# Designing a nanobody against a molybdopterin synthase sulfur carrier subunit

The nanobody covers a patch of strands and loops on the molybdopterin synthase sulfur carrier subunit from Pirellulaceae, where nonpolar side chains lie among charged ones. All binding outcomes here, like the structures behind them, come from computation and not from measurement.

Target sequence: MTSTAPLRILLFAGVRDAAGCDVANVAVDHPVTAAKVIESVAAQIPAAAPLIGVSRLAVDGRYVGPDHVIRHADVELALIPPVSGG

Starting nanobody: QVQLQESGGGLVQAGGSLRLSCAASGGTDSINSMGWFRQAPGKEREFVAASLRLVDETYYADSVRGRFTISRDNAKNTVYLEMNSLKPEDTAVYYCAARRGLDIRKRSSGSYDFWGQGTQVTVSS

Structure prediction before any mutation:
Amino acid sequence: MTSTAPLRILLFAGVRDAAGCDVANVAVDHPVTAAKVIESVAAQIPAAAPLIGVSRLAVDGRYVGPDHVIRHADVELALIPPVSGG
Amino acid sequence: QVQLQESGGGLVQAGGSLRLSCAASGGTDSINSMGWFRQAPGKEREFVAASLRLVDETYYADSVRGRFTISRDNAKNTVYLEMNSLKPEDTAVYYCAARRGLDIRKRSSGSYDFWGQGTQVTVSS
């Protein structure tokens, strides 16, 4: 077991609206991939899960791919759903 | 180094309108939030409005909601503050501010990394 510090994930737009909150806190073992973080948030908030599943993770204000590794809880994490009509 | 340049301040009668601009230059790829604070004499600097880059969202202080509109031109790295129905209590130095982060709960002046020099807005009765 490497670490169990919770991650704070900012929720925006349709994800925030569907979740009914603007932050999700998930307990994960570090290190963790972006894909696993997204899975964990979706499992915790079933009402928003379909939209979370198509959302992108931003780490410290930059989009990352699903294989991006998060090693510490002191980064800024955000889930941003796709922009429709754009 | 990021630099912010405000323009559009001035003297206006109560009930009038004014439009502020803030152009960002130098390393602007690192900016995710741009917005406005204001400081009246003898008061602390207070949040007015902010716009996010990665998501099309805007935020307003309660005291200006419905009267002020923030907008953004991403191609020019510029934000605008359209101020309508101005009141004498809107008199202040207005500061453009920018930060790297996206956390919308961080609306205190200490959360912002970059600042303009300020532009005076004076609303006469």

Residues are numbered sequentially along each chain, without an antibody numbering scheme. The target's patch includes nonpolar Leu10, Phe12 and Ile80, a loop from Asp60 to Tyr63, and charged Arg8, Arg16, Asp22 and Glu76. Each round alters the template, meaning the best design so far. Substitutions are always in the nanobody.

Round 1. Changing glutamate 57 to tryptophan in CDR2 is predicted to underperform the template. Glu57 forms a salt bridge with target Arg16 and a hydrogen bond to the backbone of Ala13. The variant has no reliable pose, but a bulky, neutral ring cannot supply that charge pairing, which may explain the loss.

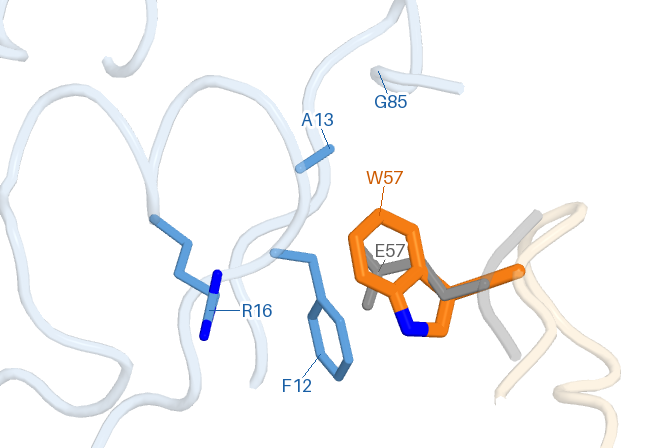
Glutamate 57 to tryptophan near target Phe12, Ala13 and Arg16, with the old side chain gray, the new one orange and target residues blue. In every panel, a dashed line is a polar contact in that particular model; the text counts only contacts that most of the models share.

Round 2. With serine 30 to aspartate in CDR1 and leucine 52 to isoleucine in CDR2, predicted binding goes up. Ser30 has no consistent contact, whereas Asp30 grazes target Arg62, an opposite charge. Ile52 rests on target Phe12 as leucine did, and nanobody Asn32 stops packing against Gly61. Neither substitution can be credited alone, and both enter the template.

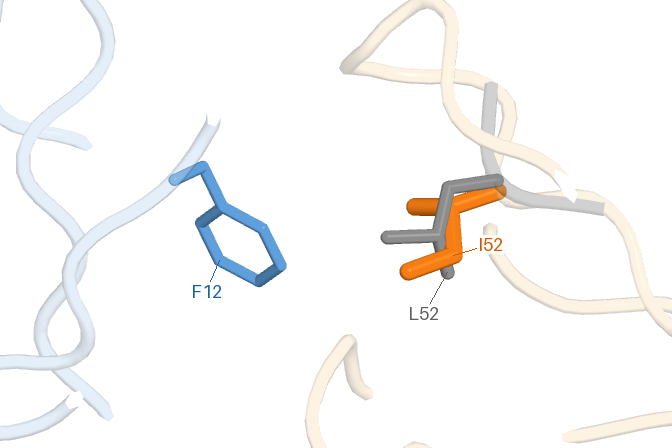
Leucine 52 to isoleucine beside target Phe12.

Round 3. If leucine 54 is changed to valine in CDR2, binding is expected to be much poorer. Leu54 lies against target Tyr63 and Ile80. The variant's placement is uncertain, but the shorter, branched valine may fail to reach them.

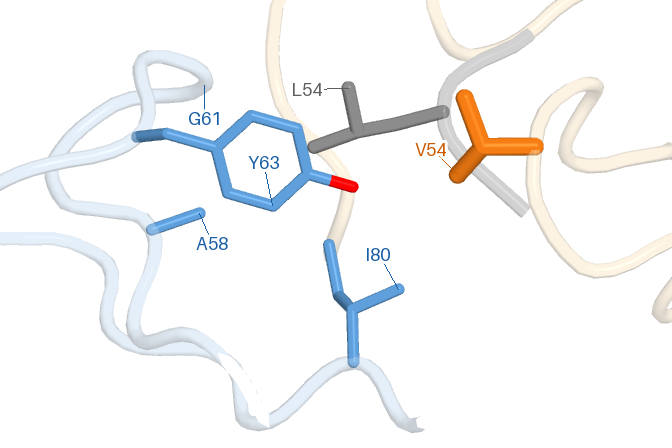
Leucine 54 to valine near target Gly61, Tyr63 and Ile80.

Round 4. Our model suggests that glutamate 57 to arginine, with arginine 105 to lysine in CDR3, greatly hinders recognition. No dependable pose emerges. Arg57 would set a positive charge against target Arg16, while lysine might not reproduce Arg105's packing on target Asp22 and hydrogen bond to its backbone.

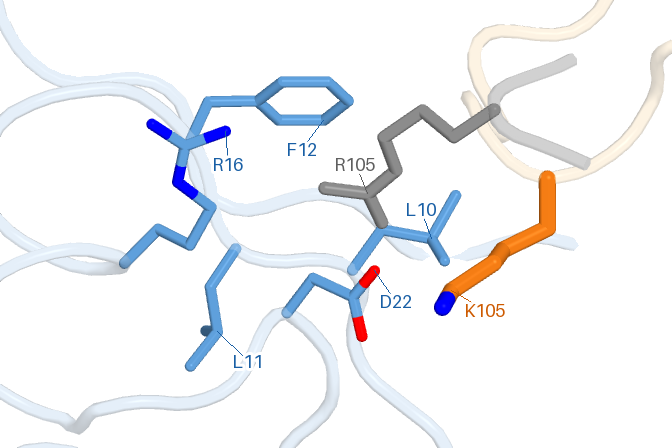
Arginine 105 to lysine, with target Phe12, Arg16 and Asp22.

Round 5. Glutamate 57 to threonine, paired with arginine 99 to glycine in CDR3, is predicted to fall far short of the template. Arg99 only brushes target Glu76, and the variant cannot be placed with confidence. All replacements tried at 57 remove the acid facing target Arg16, a plausible shared cause, though Gly99 may also loosen the loop.

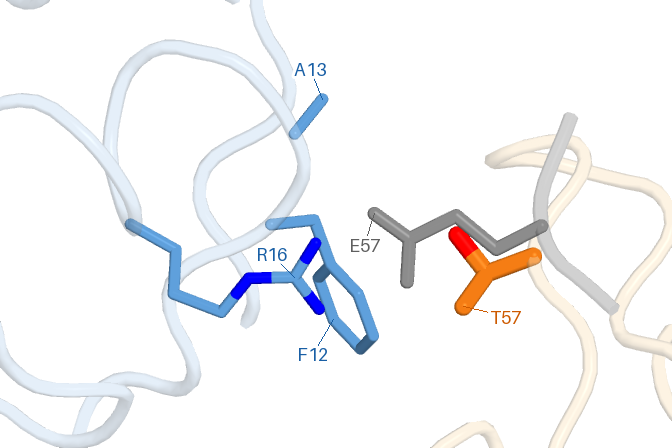
Glutamate 57 to threonine near target Phe12, Ala13 and Arg16.

Round 6. With serine 33 to isoleucine in CDR1 and glycine 101 to leucine in CDR3, modelled binding rises. Position 33 has no lasting target contact before or after. Gly101 hardly meets target Glu76, but Leu101 packs against both Asp60 and Glu76. Neighboring Arg100 gains a hydrogen bond to the Asp60 backbone and packing on Gly61, despite approaching the like-charged Arg62. The new contacts suggest a better-seated CDR3, although Ile33 could help indirectly. Both substitutions are kept.

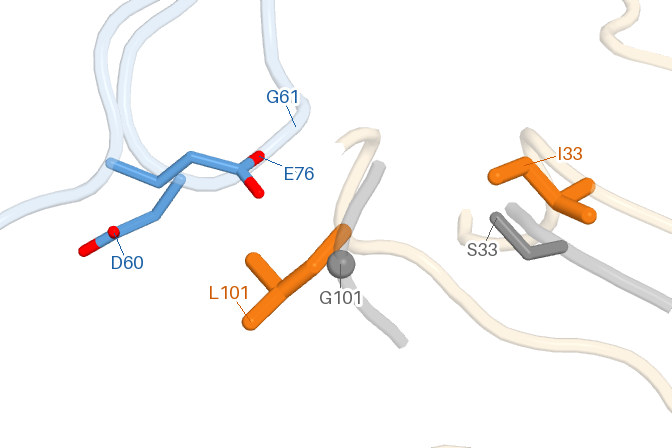
Glycine 101 to leucine and serine 33 to isoleucine, with target Asp60, Gly61 and Glu76.

Round 7. If leucine 101 is returned to glycine and leucine 102 is changed to phenylalanine, binding is expected to be far weaker. Glycine gives up the side chain that lies on target Asp60 and Glu76. Leu102 touches target Phe12 and hydrogen-bonds through its backbone to Glu76, an arrangement a larger ring might disturb. With no trustworthy pose, both explanations remain tentative.

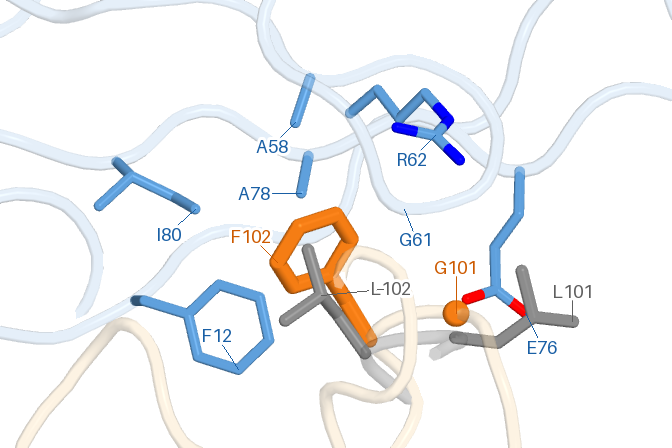
Leucine 102 to phenylalanine and leucine 101 to glycine, with target Phe12, Gly61, Glu76 and Ile80.

Round 8. The model indicates that leucine 54 to methionine, with leucine 102 to aspartate, severely impairs recognition. The variant finds no convincing pose. Methionine keeps a nonpolar group for target Tyr63, whereas aspartate brings charge to a position beside Phe12. The latter looks more disruptive, but this pair cannot separate them.

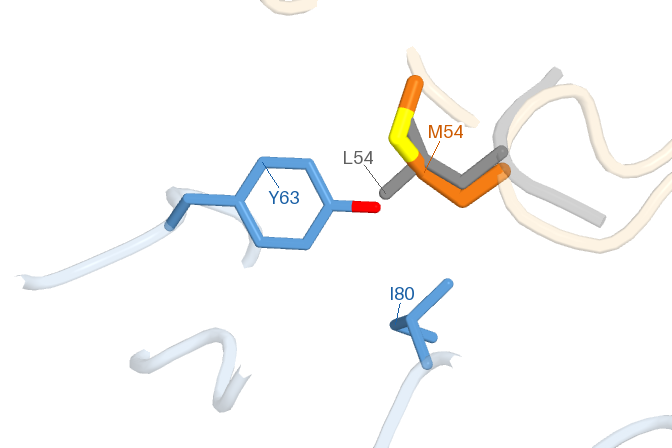
Leucine 54 to methionine, overlaid on the earlier design's pose, near target Tyr63 and Ile80.

Round 9. Aspartate 103 to leucine and serine 111 to isoleucine, both in CDR3, are together predicted to perform far below the template. Asp103 sits against target Leu10, with a backbone hydrogen bond to Glu76, while Ser111 makes no regular contact. Leucine might seem a natural partner for Leu10, yet the pose becomes uncertain, and the old contacts do not explain why.

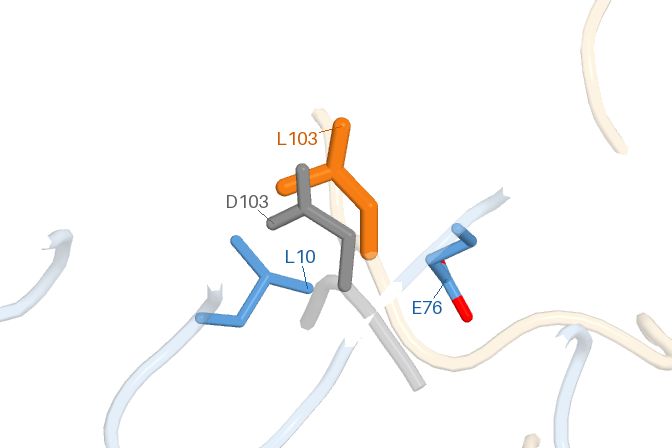
Aspartate 103 to leucine near target Leu10 and Glu76.

Round 10. With aspartate 30 to asparagine and leucine 102 to serine, predicted binding drops sharply. In this template Asp30 forms a salt bridge with target Arg62, which a neutral amide cannot do. Serine also offers little to replace leucine's packing on target Phe12. Either loss could account for the unresolved pose.

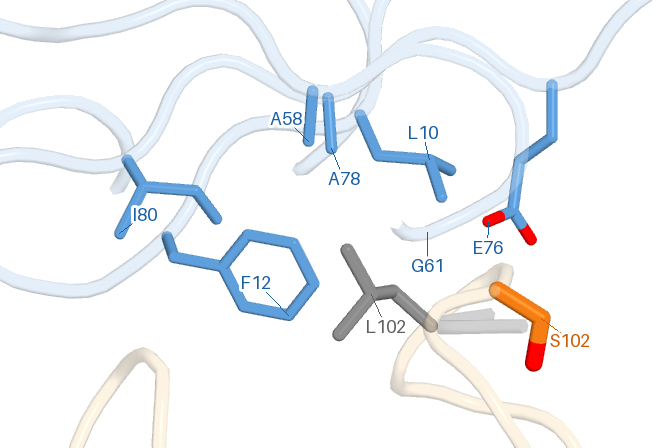
Leucine 102 to serine, overlaid on the earlier design's pose, near target Leu10, Phe12, Glu76 and Ile80.

Round 11. If leucine 102 alone is changed to aspartate, binding is expected to be much worse. Again no pose is reliable. Aspartate probably pays for burying a charge near nonpolar target Phe12 and acidic Glu76. This substitution suffices to explain round 8, leaving the effect of Met54 unknown.

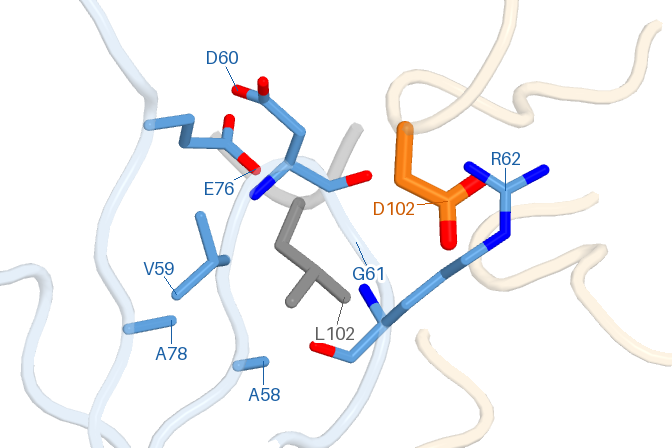
Leucine 102 to aspartate, overlaid on the earlier design's pose, near target Asp60, Gly61, Glu76 and Ala78.

Round 12. Our model suggests that isoleucine 52 to asparagine enhances recognition. Asn52 only skims target Phe12, where isoleucine packed, and Glu57 now lies against that ring. Meanwhile Leu54 loses target Tyr63, Val55 loses Ile80, and Glu57 loses its hydrogen bond to Ala13. CDR2 appears to resettle, though these contacts do not clearly explain the gain. Asn52 joins the template.

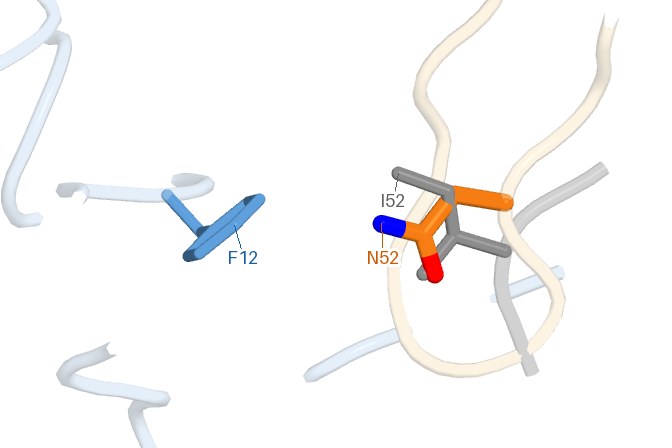
Isoleucine 52 to asparagine beside target Phe12.

Round 13. Valine 55 to tyrosine in CDR2, with leucine 102 to histidine, is predicted to trail the template by a wide margin. Tyr55 keeps valine's contact with target Phe12, adds Ala13 and Val83, and hydrogen-bonds to the Pro81 backbone. Leu102 now rests on target Gly61; His102 retains this and the backbone bond to Glu76 while reaching Phe12, Ala78 and Ile80. However, the Asp30 salt bridge to Arg62, Glu57's packing on Phe12 and Arg100's bond to Asp60 disappear. The larger rings may gain local contacts by displacing the rest of the interface.

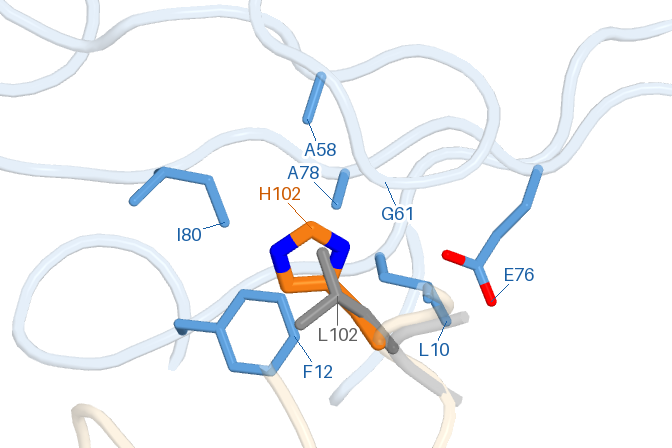
Leucine 102 to histidine among target Phe12, Gly61, Glu76, Ala78 and Ile80.

Round 14. With leucine 102 to valine and aspartate 103 to asparagine, computed binding falls steeply, and the pose is left in doubt. Asp103 now has a salt bridge to target Arg8, which asparagine would forfeit, as would the leucine of round 9. Valine stays nonpolar but may fit poorly against target Gly61.

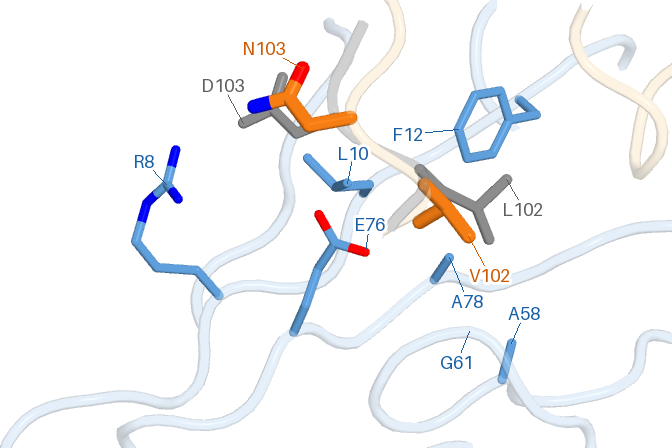
Leucine 102 to valine and aspartate 103 to asparagine, with target Arg8, Leu10, Gly61 and Glu76.

Round 15. If leucine 101 is shortened to alanine, binding is expected to be far poorer. Leucine covers target Asp60 and Glu76, whereas alanine scarcely reaches Glu76. Arg100 picks up packing on Asp60, evidently too little to compensate. This isolated substitution supports a role for bulk at 101, as round 6 hinted.

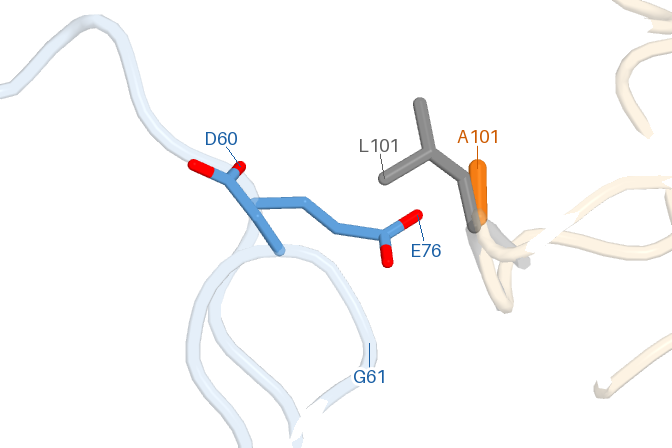
Leucine 101 to alanine near target Asp60, Gly61 and Glu76.

Round 16. The model suggests that arginine 100 to asparagine, with leucine 101 to tyrosine, strongly hinders recognition. Tyr101 preserves the packing on target Asp60 and Glu76. Arg100 hydrogen-bonds to the Asp60 backbone and lies along Gly61 and Arg62, but Asn100 makes only glancing contact with them. Lost reach at 100 probably outweighs any relief from repulsion by Arg62, although tyrosine may share the blame.

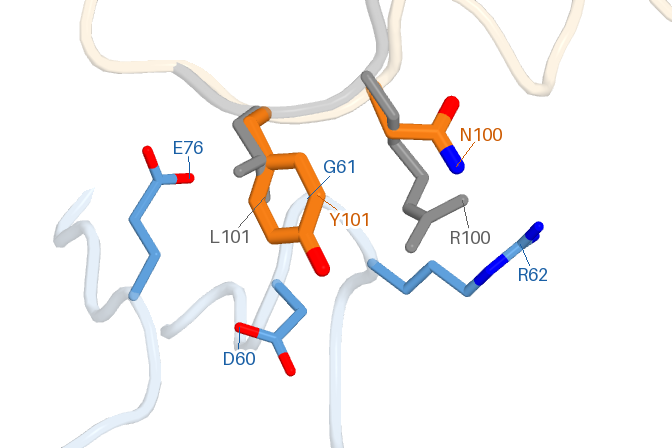
Arginine 100 to asparagine and leucine 101 to tyrosine, with target Asp60, Gly61, Arg62 and Glu76.

The best design overall comes from round 12 and carries Asp30, Ile33, Asn52 and Leu101. It is predicted to bind far better than the starting nanobody, with moderate confidence in the modelled interface.

Final nanobody: QVQLQESGGGLVQAGGSLRLSCAASGGTDDINIMGWFRQAPGKEREFVAASNRLVDETYYADSVRGRFTISRDNAKNTVYLEMNSLKPEDTAVYYCAARRLLDIRKRSSGSYDFWGQGTQVTVSS

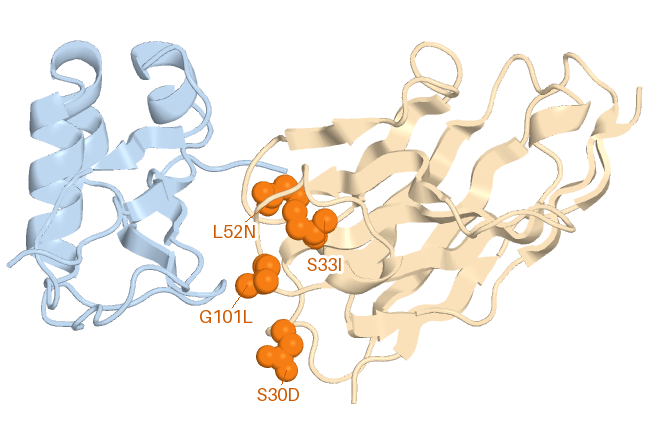
The final complex, with the target pale blue, the nanobody pale orange and side chains that differ from the start as orange spheres.

For this target, the predictions favor a CDR3 seated against the Asp60 to Arg62 loop and Glu76. That means a long arginine at 100, a side chain with leucine's bulk at 101, and leucine at 102, where every alternative tried, mostly in pairs, fares much worse. Backbone hydrogen bonds from 102 and 103 to target Glu76, and Asn32's bond to the Gly61 backbone, complete the fit.

Around this core, the favored design matches charges: nanobody Asp30 with target Arg62, Glu57 with Arg16, Asp103 with Arg8, and Arg105 with Asp22. Val55 and Glu57 cover target Phe12, and asparagine is preferred to isoleucine at 52. The predictions argue against removing those acids, shortening Leu54 or Leu101, placing aspartate at 102, or adding large rings whose new contacts come at the expense of established ones.